# Reading a nanobody's interface with WhiB, one variant at a time

The starting design is a nanobody (VHH) modelled against the transcription factor WhiB from Streptosporangiaceae, lying across the target's strands, a helix and a loop near its N-terminus.

Target sequence, possibly one domain of the protein: MTGLPPCPGTHLPPAKPGAEELRWIPDHGRSDRVRVLAHTCTLCRVVSYELCSAGGLHFIRRIERTRSDAVMVRETERLPAARMEPIWARLLKGNAR

Starting nanobody: QVQLVESGGGLVQPGGSLRLSCAASGRGFSDYWMNWVRQPPGKGLEWVSGIRKEGNFTVYADSVEGRFTIIRDNDKKMVYLQMTSLKTEDTAVYYCAKDGLYDYRGGSYSGSEGQGTQVTVSS

Here is the predicted structure of the unmutated complex.
Amino acid sequence: MTGLPPCPGTHLPPAKPGAEELRWIPDHGRSDRVRVLAHTCTLCRVVSYELCSAGGLHFIRRIERTRSDAVMVRETERLPAARMEPIWARLLKGNAR
Amino acid sequence: QVQLVESGGGLVQPGGSLRLSCAASGRGFSDYWMNWVRQPPGKGLEWVSGIRKEGNFTVYADSVEGRFTIIRDNDKKMVYLQMTSLKTEDTAVYYCAKDGLYDYRGGSYSGSEGQGTQVTVSS
């Protein structure tokens, strides 16, 4: 369809010293209807992140892929967009982990 | 499906300014966060800036914060990158990119639909 650059996704910088430690909780296996609003690169990184919406709230998913085809999924708490989007911004800049 | 075309690159001296444009065509432009990413010579792609679908929230990489401004116009289906105080390390091909709308289970492919626009900062 179209030509692609070598890796078009958002590549996060390494987390900075002193980055905010986010509280990651296990994926509860909920069958929510979840919409992805933004994400980081999924092609060249073992860990990727999704900014998600479900039920009018926002949250961040952390997806770690292993060599055995397994994925480890964790989520932040769910908050209104105005609260979660600044957290997303800190993550993108390396100010959270 | 959204198609993206970047323009506005060129040769400038350090300290100069440029405004990059990204024209979108197709449906659904206003549904996506939009980003600028760049590829310096011989290096991998790095993220520069992102903007919320409504245009009222922006994020910048530290290396460009305070110098670059991302703007979108959903009516005209445009994204811009206003660059000022340009440095030689800003030399790169710049791409406009949308984020995908499906989650990790569906695979992910983030689209840059154009060839990018070259920015060269040199004295």

Residues are numbered sequentially along each chain, not by an antibody scheme. Nothing here was measured: the structures are predictions, and every binding outcome is inferred from them.

The binder's W33 rests against target A38, L51 and W88. Binder R52, F57, V59, D62 and E65 line the target helix from E85 to K93, while binder L45 and W47 meet the N-terminal loop. The nanobody's long third binding loop, CDR3, crosses the strands, where its D103 forms a salt bridge with target R61. Each variant is compared with the parent sequence, the best design up to that point.

## 1. G100L/D103M/S108G

What does G100L/D103M/S108G do in CDR3? It is predicted to destabilize the complex. In the parent, the backbone of G100 hydrogen-bonds to target H39 and D103 pairs with target R61, while S108 has no lasting contact. The variant cannot be placed reliably. Lost charge or added bulk could be responsible, but the replacements cannot be judged separately.

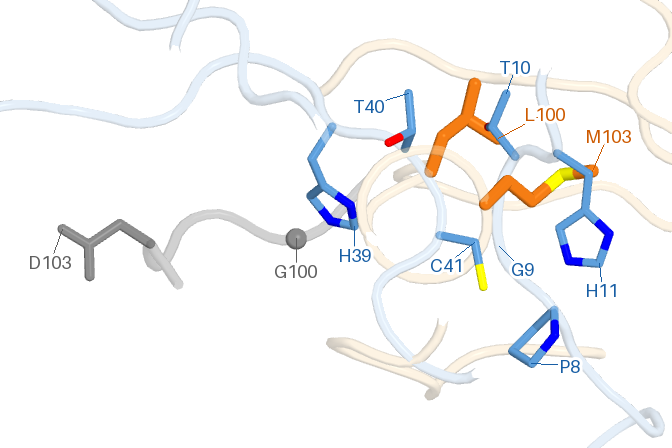
G100L and D103M laid onto the parent's pose near target P8 to H11 and H39 to C41, with old side chains gray, new ones orange and target residues blue. The close-ups each come from a single predicted structure, whose polar contacts are dashed; the text goes by what most predictions agree on, which may be fewer bonds.

## 2. K53Q/L101G/S110D

How does K53Q/L101G/S110D fare? Predicted affinity rises, and this becomes the parent sequence. K53 stood near the similarly positive target R35, whereas neutral Q53 grazes target L37. L101 only brushed target V36, but G101 forms a backbone-to-backbone hydrogen bond with it. Position 110 has no settled partner either way.

Binder W33 also gains a backbone hydrogen bond with target L37, and binder F57 reaches target P86. Glycine may let the main chains approach, and charge relief may help, though this variant cannot apportion the credit.

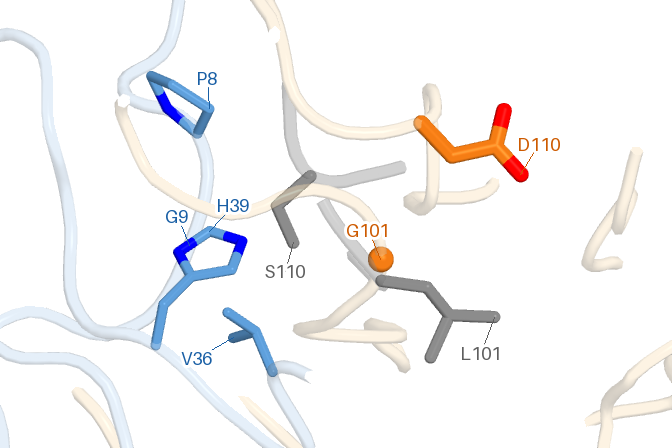
L101G and S110D, shown with target P8, G9, V36 and H39.

## 3. D99H

What happens with D99H, at the start of CDR3? Predicted affinity falls sharply. D99 lay against target A38, and with the larger histidine no dependable binding arrangement emerges, so there are no new contacts to explain the loss.

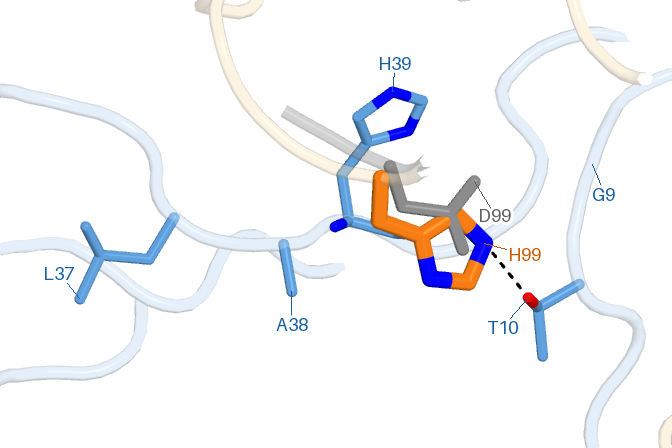
D99H beside target G9, T10, L37, A38 and H39.

## 4. D103T

What follows from D103T alone? The predicted effect is strongly negative. Aspartate formed a salt bridge with target R61, and the threonine variant has no reliable pose. Threonine is polar but uncharged, which suggests that the charge helps hold CDR3 against the strands.

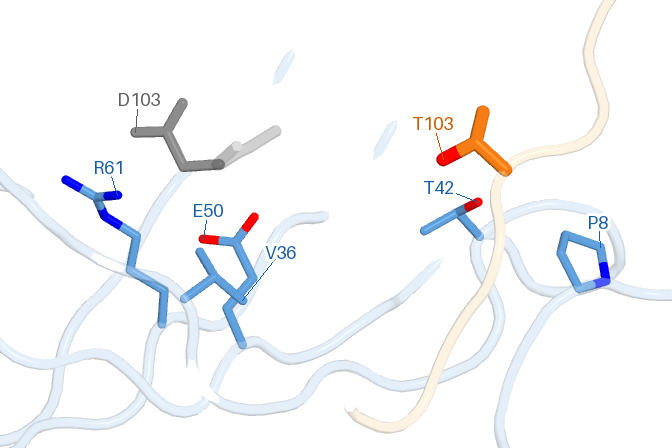
D103T laid onto the parent's pose, with target V36, E50 and R61.

## 5. F57Y

How does F57Y, which adds just a hydroxyl, affect the fit? It is predicted to destabilize the complex greatly. F57 lies on target E85, P86 and A89, and with tyrosine the binder's placement becomes uncertain. This patch of helix may offer neither room nor a partner for the polar tip.

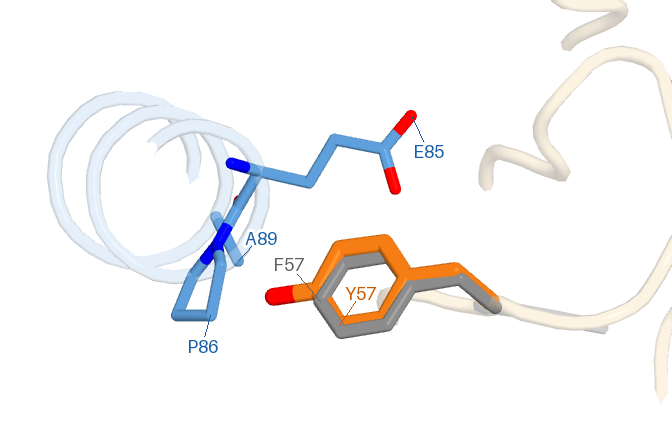
F57Y superimposed on the parent's pose at target E85, P86 and A89.

## 6. R52N

What does R52N do beside the same helix? Predicted affinity rises greatly, giving a new parent sequence. Arginine formed a salt bridge with target E85; asparagine hydrogen-bonds to it and still rests against it. Binder Q53 now settles onto target L37, although binder V59 leaves target L92 and binder E54 nears the like charge of target E85. The shorter side chain plausibly allows a closer fit that is worth more than the salt bridge.

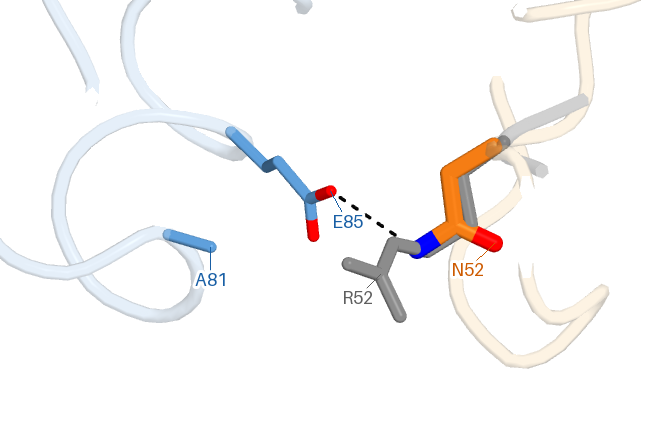
R52N with target A81 and E85.

## 7. F57Y

How does F57Y behave with N52 in place? The predicted effect is again strongly negative. Phenylalanine still covered target E85, P86 and A89, and tyrosine again yields no trustworthy pose. The preference holds with either residue at binder position 52.

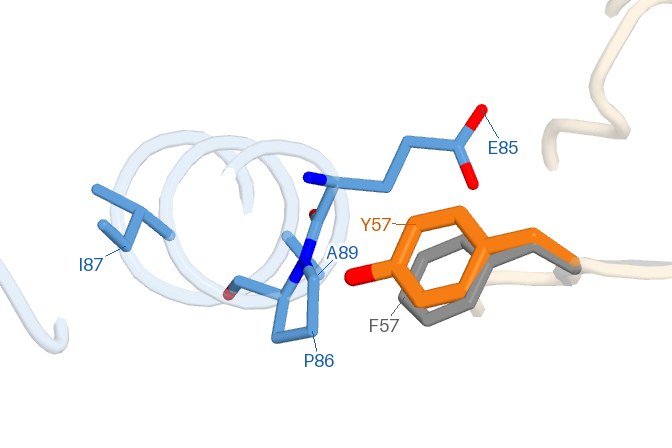
F57Y laid onto the parent's pose beside target E85, P86, I87 and A89.

## 8. D99H

And how does D99H behave with N52 in place? This time it is predicted to stabilize the complex, and it joins the parent sequence. Where aspartate touched target A38, histidine lies against target G9 and H39 and hydrogen-bonds to T10 and the G9 backbone. Its main chain also pairs with that of target H39, and binder D31 gains packing against target R35.

The parents in the two D99H comparisons differ only by R52N, so one position changes the value of another, perhaps by altering how the binder sits.

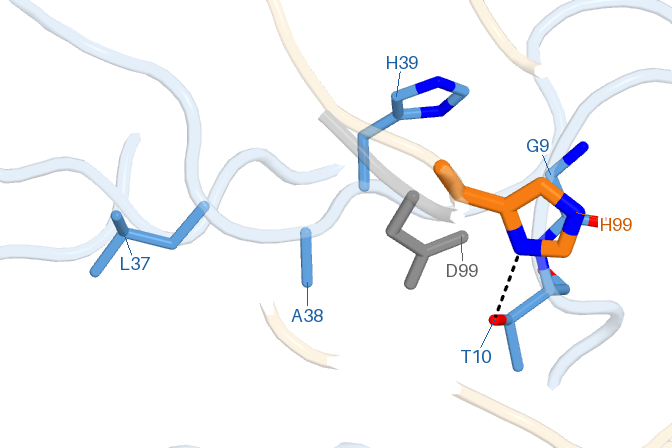
D99H among target G9, T10, L37, A38 and H39.

## 9. R105D

What comes of reversing a CDR3 charge with R105D? Predicted affinity falls. R105 sat near the positive target R61, so an acid looks attractive, yet D105 finds no stable partner. Binder D103 loses its salt bridge to target R61, binder Y104 its backbone hydrogen bond to target E50, and binder D31 its packing on target R35. Another acid so near D103 may rearrange the loop.

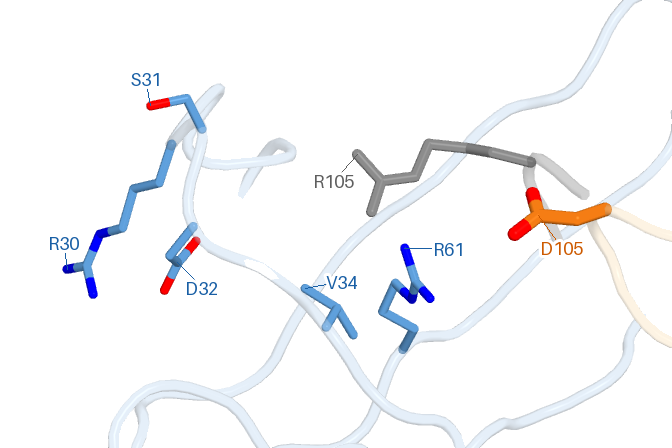
R105D with target R30, D32, V34 and R61.

## 10. Y104R

What about Y104R, one residue earlier? Predicted affinity is essentially unchanged. Tyrosine hydrogen-bonded to target D27 and, through its backbone, E50, and lay against E50, R61, I63 and V71 and V73. Arginine merely skims E50. New packing of binder Y32 on target V36 and binder D103 on target V34 may compensate, but the contacts do not fully explain the tie. The parent keeps Y104.

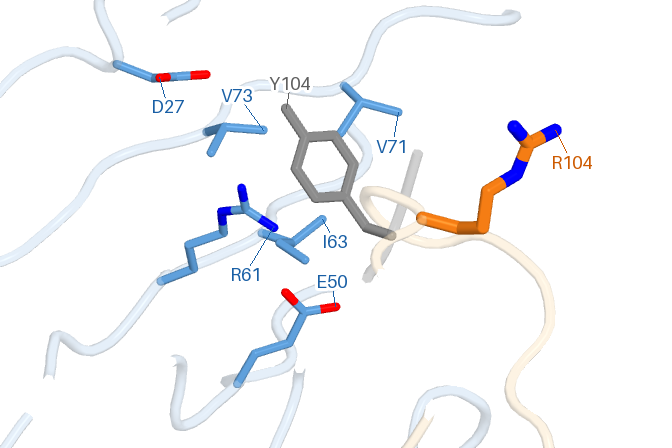
Y104R with target D27, E50, R61, I63, V71 and V73.

## 11. Y32W/W33F/R105K

How do the conservative replacements Y32W/W33F/R105K add up? They are predicted to destabilize the complex severely, leaving no credible pose. In the parent, Y32 contacts target R35 and L37, W33 nestles among target L37, A38, L51, E85 and W88, and R105 lies near target R61. Resizing adjacent rings could spoil a close fit, though no single replacement can be blamed here.

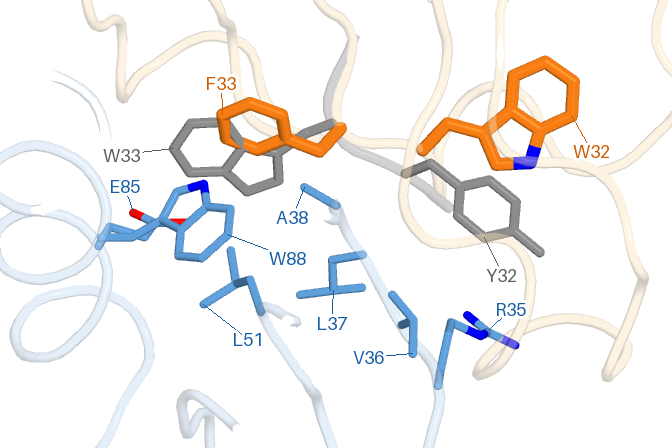
Y32W and W33F laid onto the parent's pose near target R35, L37, L51 and W88.

## 12. G101L

What if G101L restores the starting leucine? Predicted affinity falls steeply. The backbone hydrogen bond with target V36 disappears, and leucine makes no lasting contact in return. Binder H99 gains contact with target A38 but loses its main-chain bond to target H39, and binder W33 no longer packs against target L37. Tested alone, glycine matters, probably because it lets CDR3 lie close along the strand.

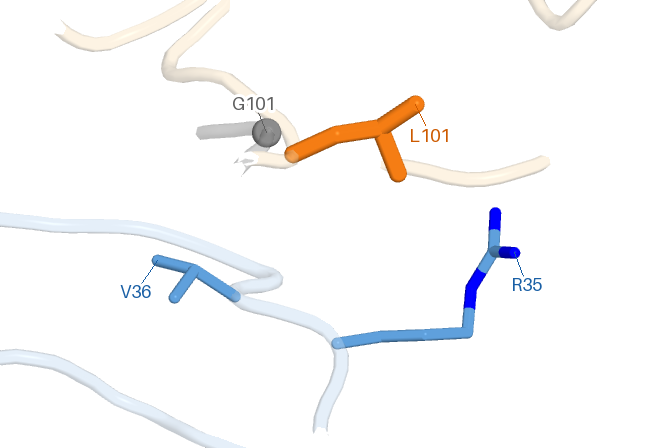
G101L next to target R35 and V36.

## 13. H99F

What does a different ring, H99F, bring? The predicted effect is neutral, and H99 stays. Phenylalanine gives up the hydrogen bonds to target G9 and T10, but keeps the packing on G9 and H39 and the main-chain bond to H39, and adds target P8. Binder E54 also ceases to crowd target E85. A ring's shape may count for more here than its polarity.

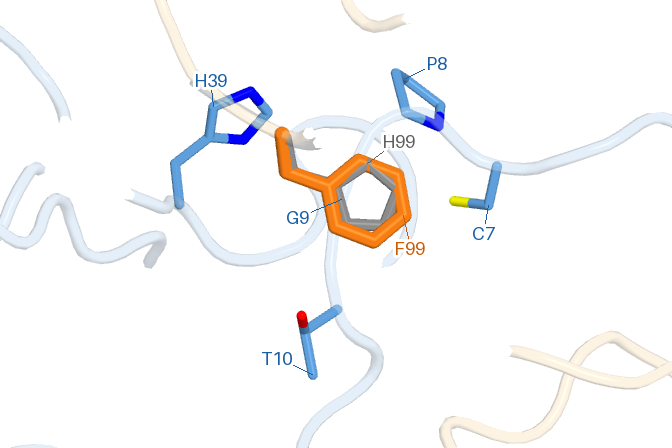
H99F with target P8, G9, T10 and H39.

## 14. H99D/Y104R/D110P

Where does H99D/Y104R/D110P lead? The predicted effect is strongly negative, and the binder shifts on the target. D99 trades histidine's network for target A38, R104 leaves tyrosine's site for target T42, and P110 grazes target L4 where aspartate had no steady partner. Binder Y109 gains target L43, but the binder loses D103's salt bridge, L45's hydrogen bond to target H11 and D31's packing on target R35. Proline's rigidity may compound the loss of histidine, but its share is not isolated.

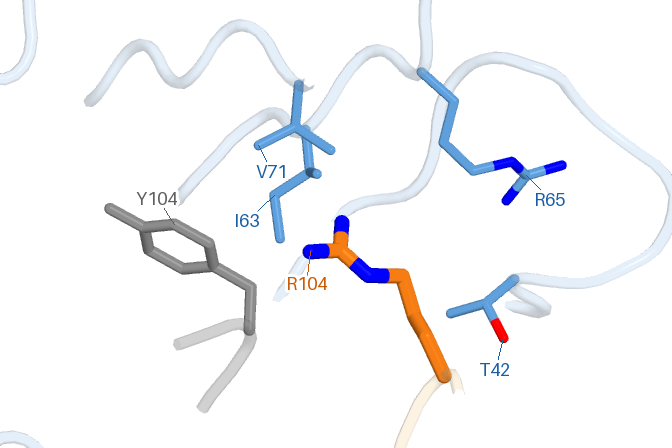
Y104R with the parent laid onto the new pose, near target T42, I63, R65 and V71.

## 15. Y102V

What is the effect of a smaller CDR3 side chain, Y102V? Predicted affinity holds about level, and the parent is retained. Both residues only brush target V36, so the ring seems to contribute little.

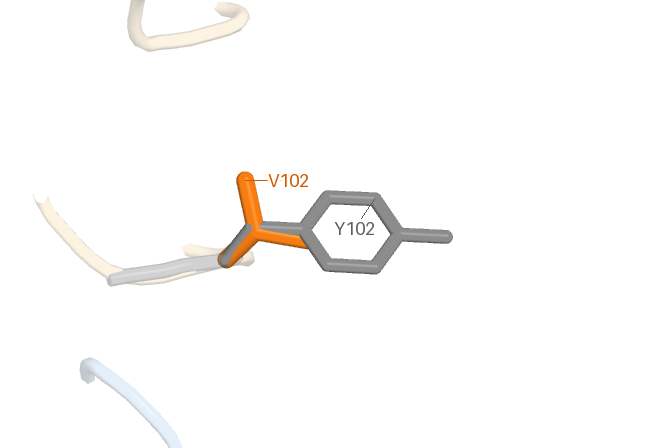
Y102V, with no target residue close enough to draw.

## 16. Y102F

And Y102F, which keeps the ring but removes the hydroxyl? It is predicted neither to stabilize nor to destabilize the complex appreciably, so Y102 remains. Contact with target V36 stays marginal, and binder Y32 slips off target L37 at no evident cost.

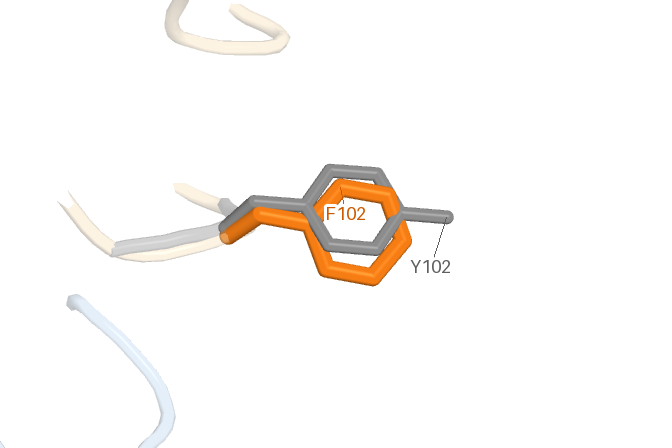
Y102F, with no target residue within drawing range.

## 17. W33F

What does W33F do by itself? Predicted affinity falls dramatically, and the binder cannot be placed with confidence. Tryptophan spans target L37, A38 and L51 on the strands and E85 and W88 on the helix, with its backbone bonded to L37. Phenylalanine is probably too small to bridge them. This replacement could alone account for the outcome of variant 11.

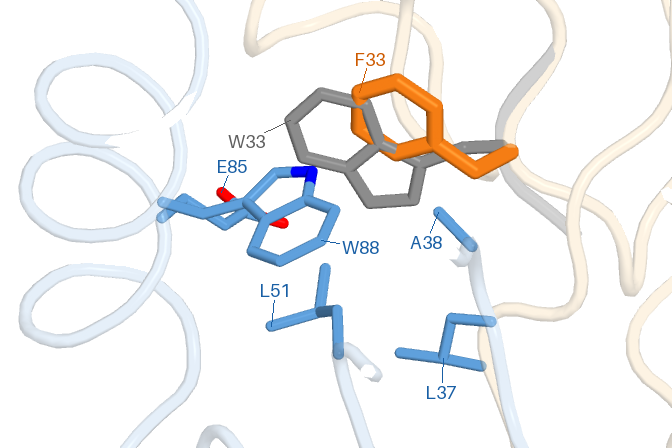
W33F laid onto the parent's pose among target L37, A38, L51, E85 and W88.

## 18. N56D/H99D/S108R

How do the new charges of N56D/H99D/S108R play out? The predicted effect is negative. N56 had no regular contact, whereas D56 sits near the similarly negative target E85. D99 again exchanges histidine's contacts for target A38, and position 108 remains unengaged. Binder D31 loses its packing and salt bridge with target R35, and binder Y32 leaves target L37. Losing histidine may be explanation enough, with repulsion a possible addition.

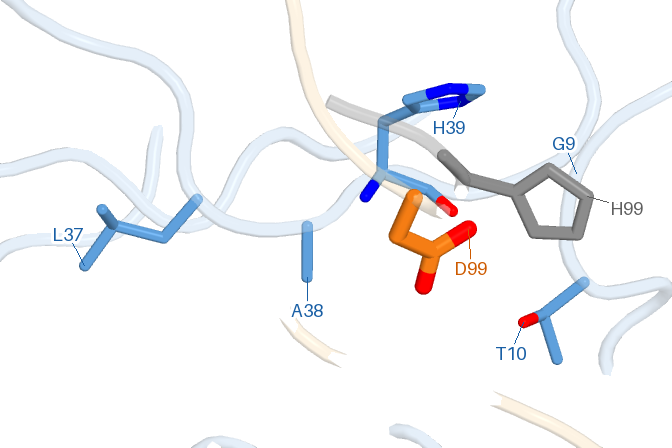
H99D beside target G9, T10, L37, A38 and H39.

## 19. D31Y/H99D/Y104R

What results from D31Y/H99D/Y104R? The combination is predicted to destabilize the complex. Y31 still leans on target R35 but cannot form aspartate's salt bridge. D99 hydrogen-bonds to target T10 and touches A38 and H39, yet lacks histidine's hold on G9 and its main-chain bond to H39. R104 keeps none of tyrosine's contacts. These losses may add up, but their shares are unknown.

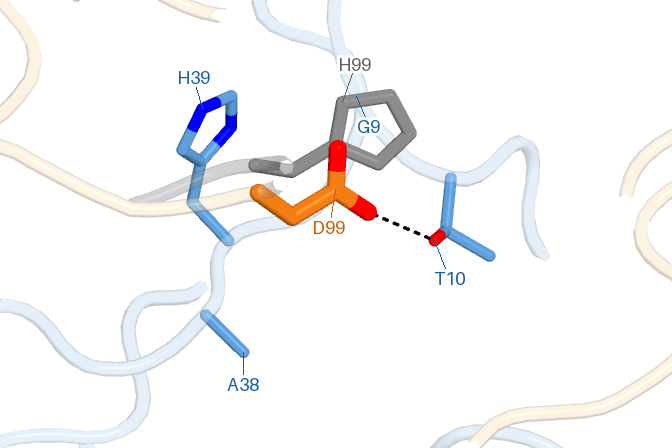
H99D with target G9, T10, A38 and H39.

## The resulting design

The best design overall is variant 8, which carries R52N/K53Q/D99H/L101G/S110D. Its predicted affinity is far above that of the start, and its interface is modelled with confidence.

Final nanobody: QVQLVESGGGLVQPGGSLRLSCAASGRGFSDYWMNWVRQPPGKGLEWVSGINQEGNFTVYADSVEGRFTIIRDNDKKMVYLQMTSLKTEDTAVYYCAKHGGYDYRGGSYDGSEGQGTQVTVSS

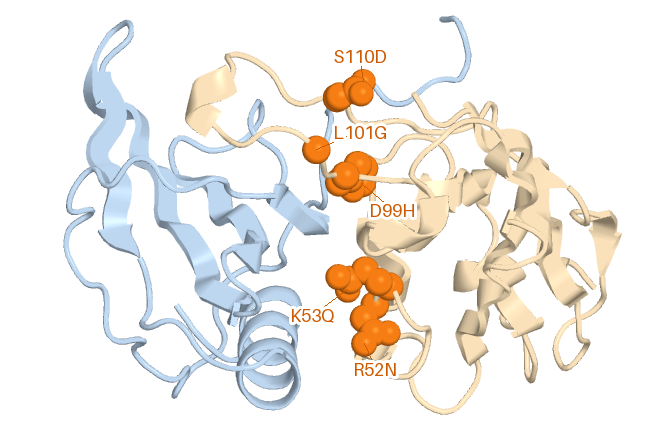
The whole final complex, with the target pale blue, the binder pale orange and the side chains that differ from the start as orange spheres.

## What does this target want from a binder?

Along the target's strands, the predictions favor tryptophan at binder position 33 to reach across to the helix, glycine at 101 for backbone pairing with target V36, and aspartate at 103 facing target R61. On the helix, they favor phenylalanine at binder position 57 and the short, neutral asparagine at 52. With N52 present, a ring at 99, histidine or phenylalanine, suits the space between target G9 and H39. Binder D62 and E65 pair with target lysines in the model, but were never varied.

The predictions disfavor a smaller ring at 33, a hydroxyl at 57, leucine at 101, an uncharged threonine at 103 and aspartate at 105. Position 102 tolerates both replacements tried, and 104 accepts arginine as a lone change despite tyrosine's extensive contacts. Close backbone pairing and well-sized rings appear to matter more to this target than matching every charge.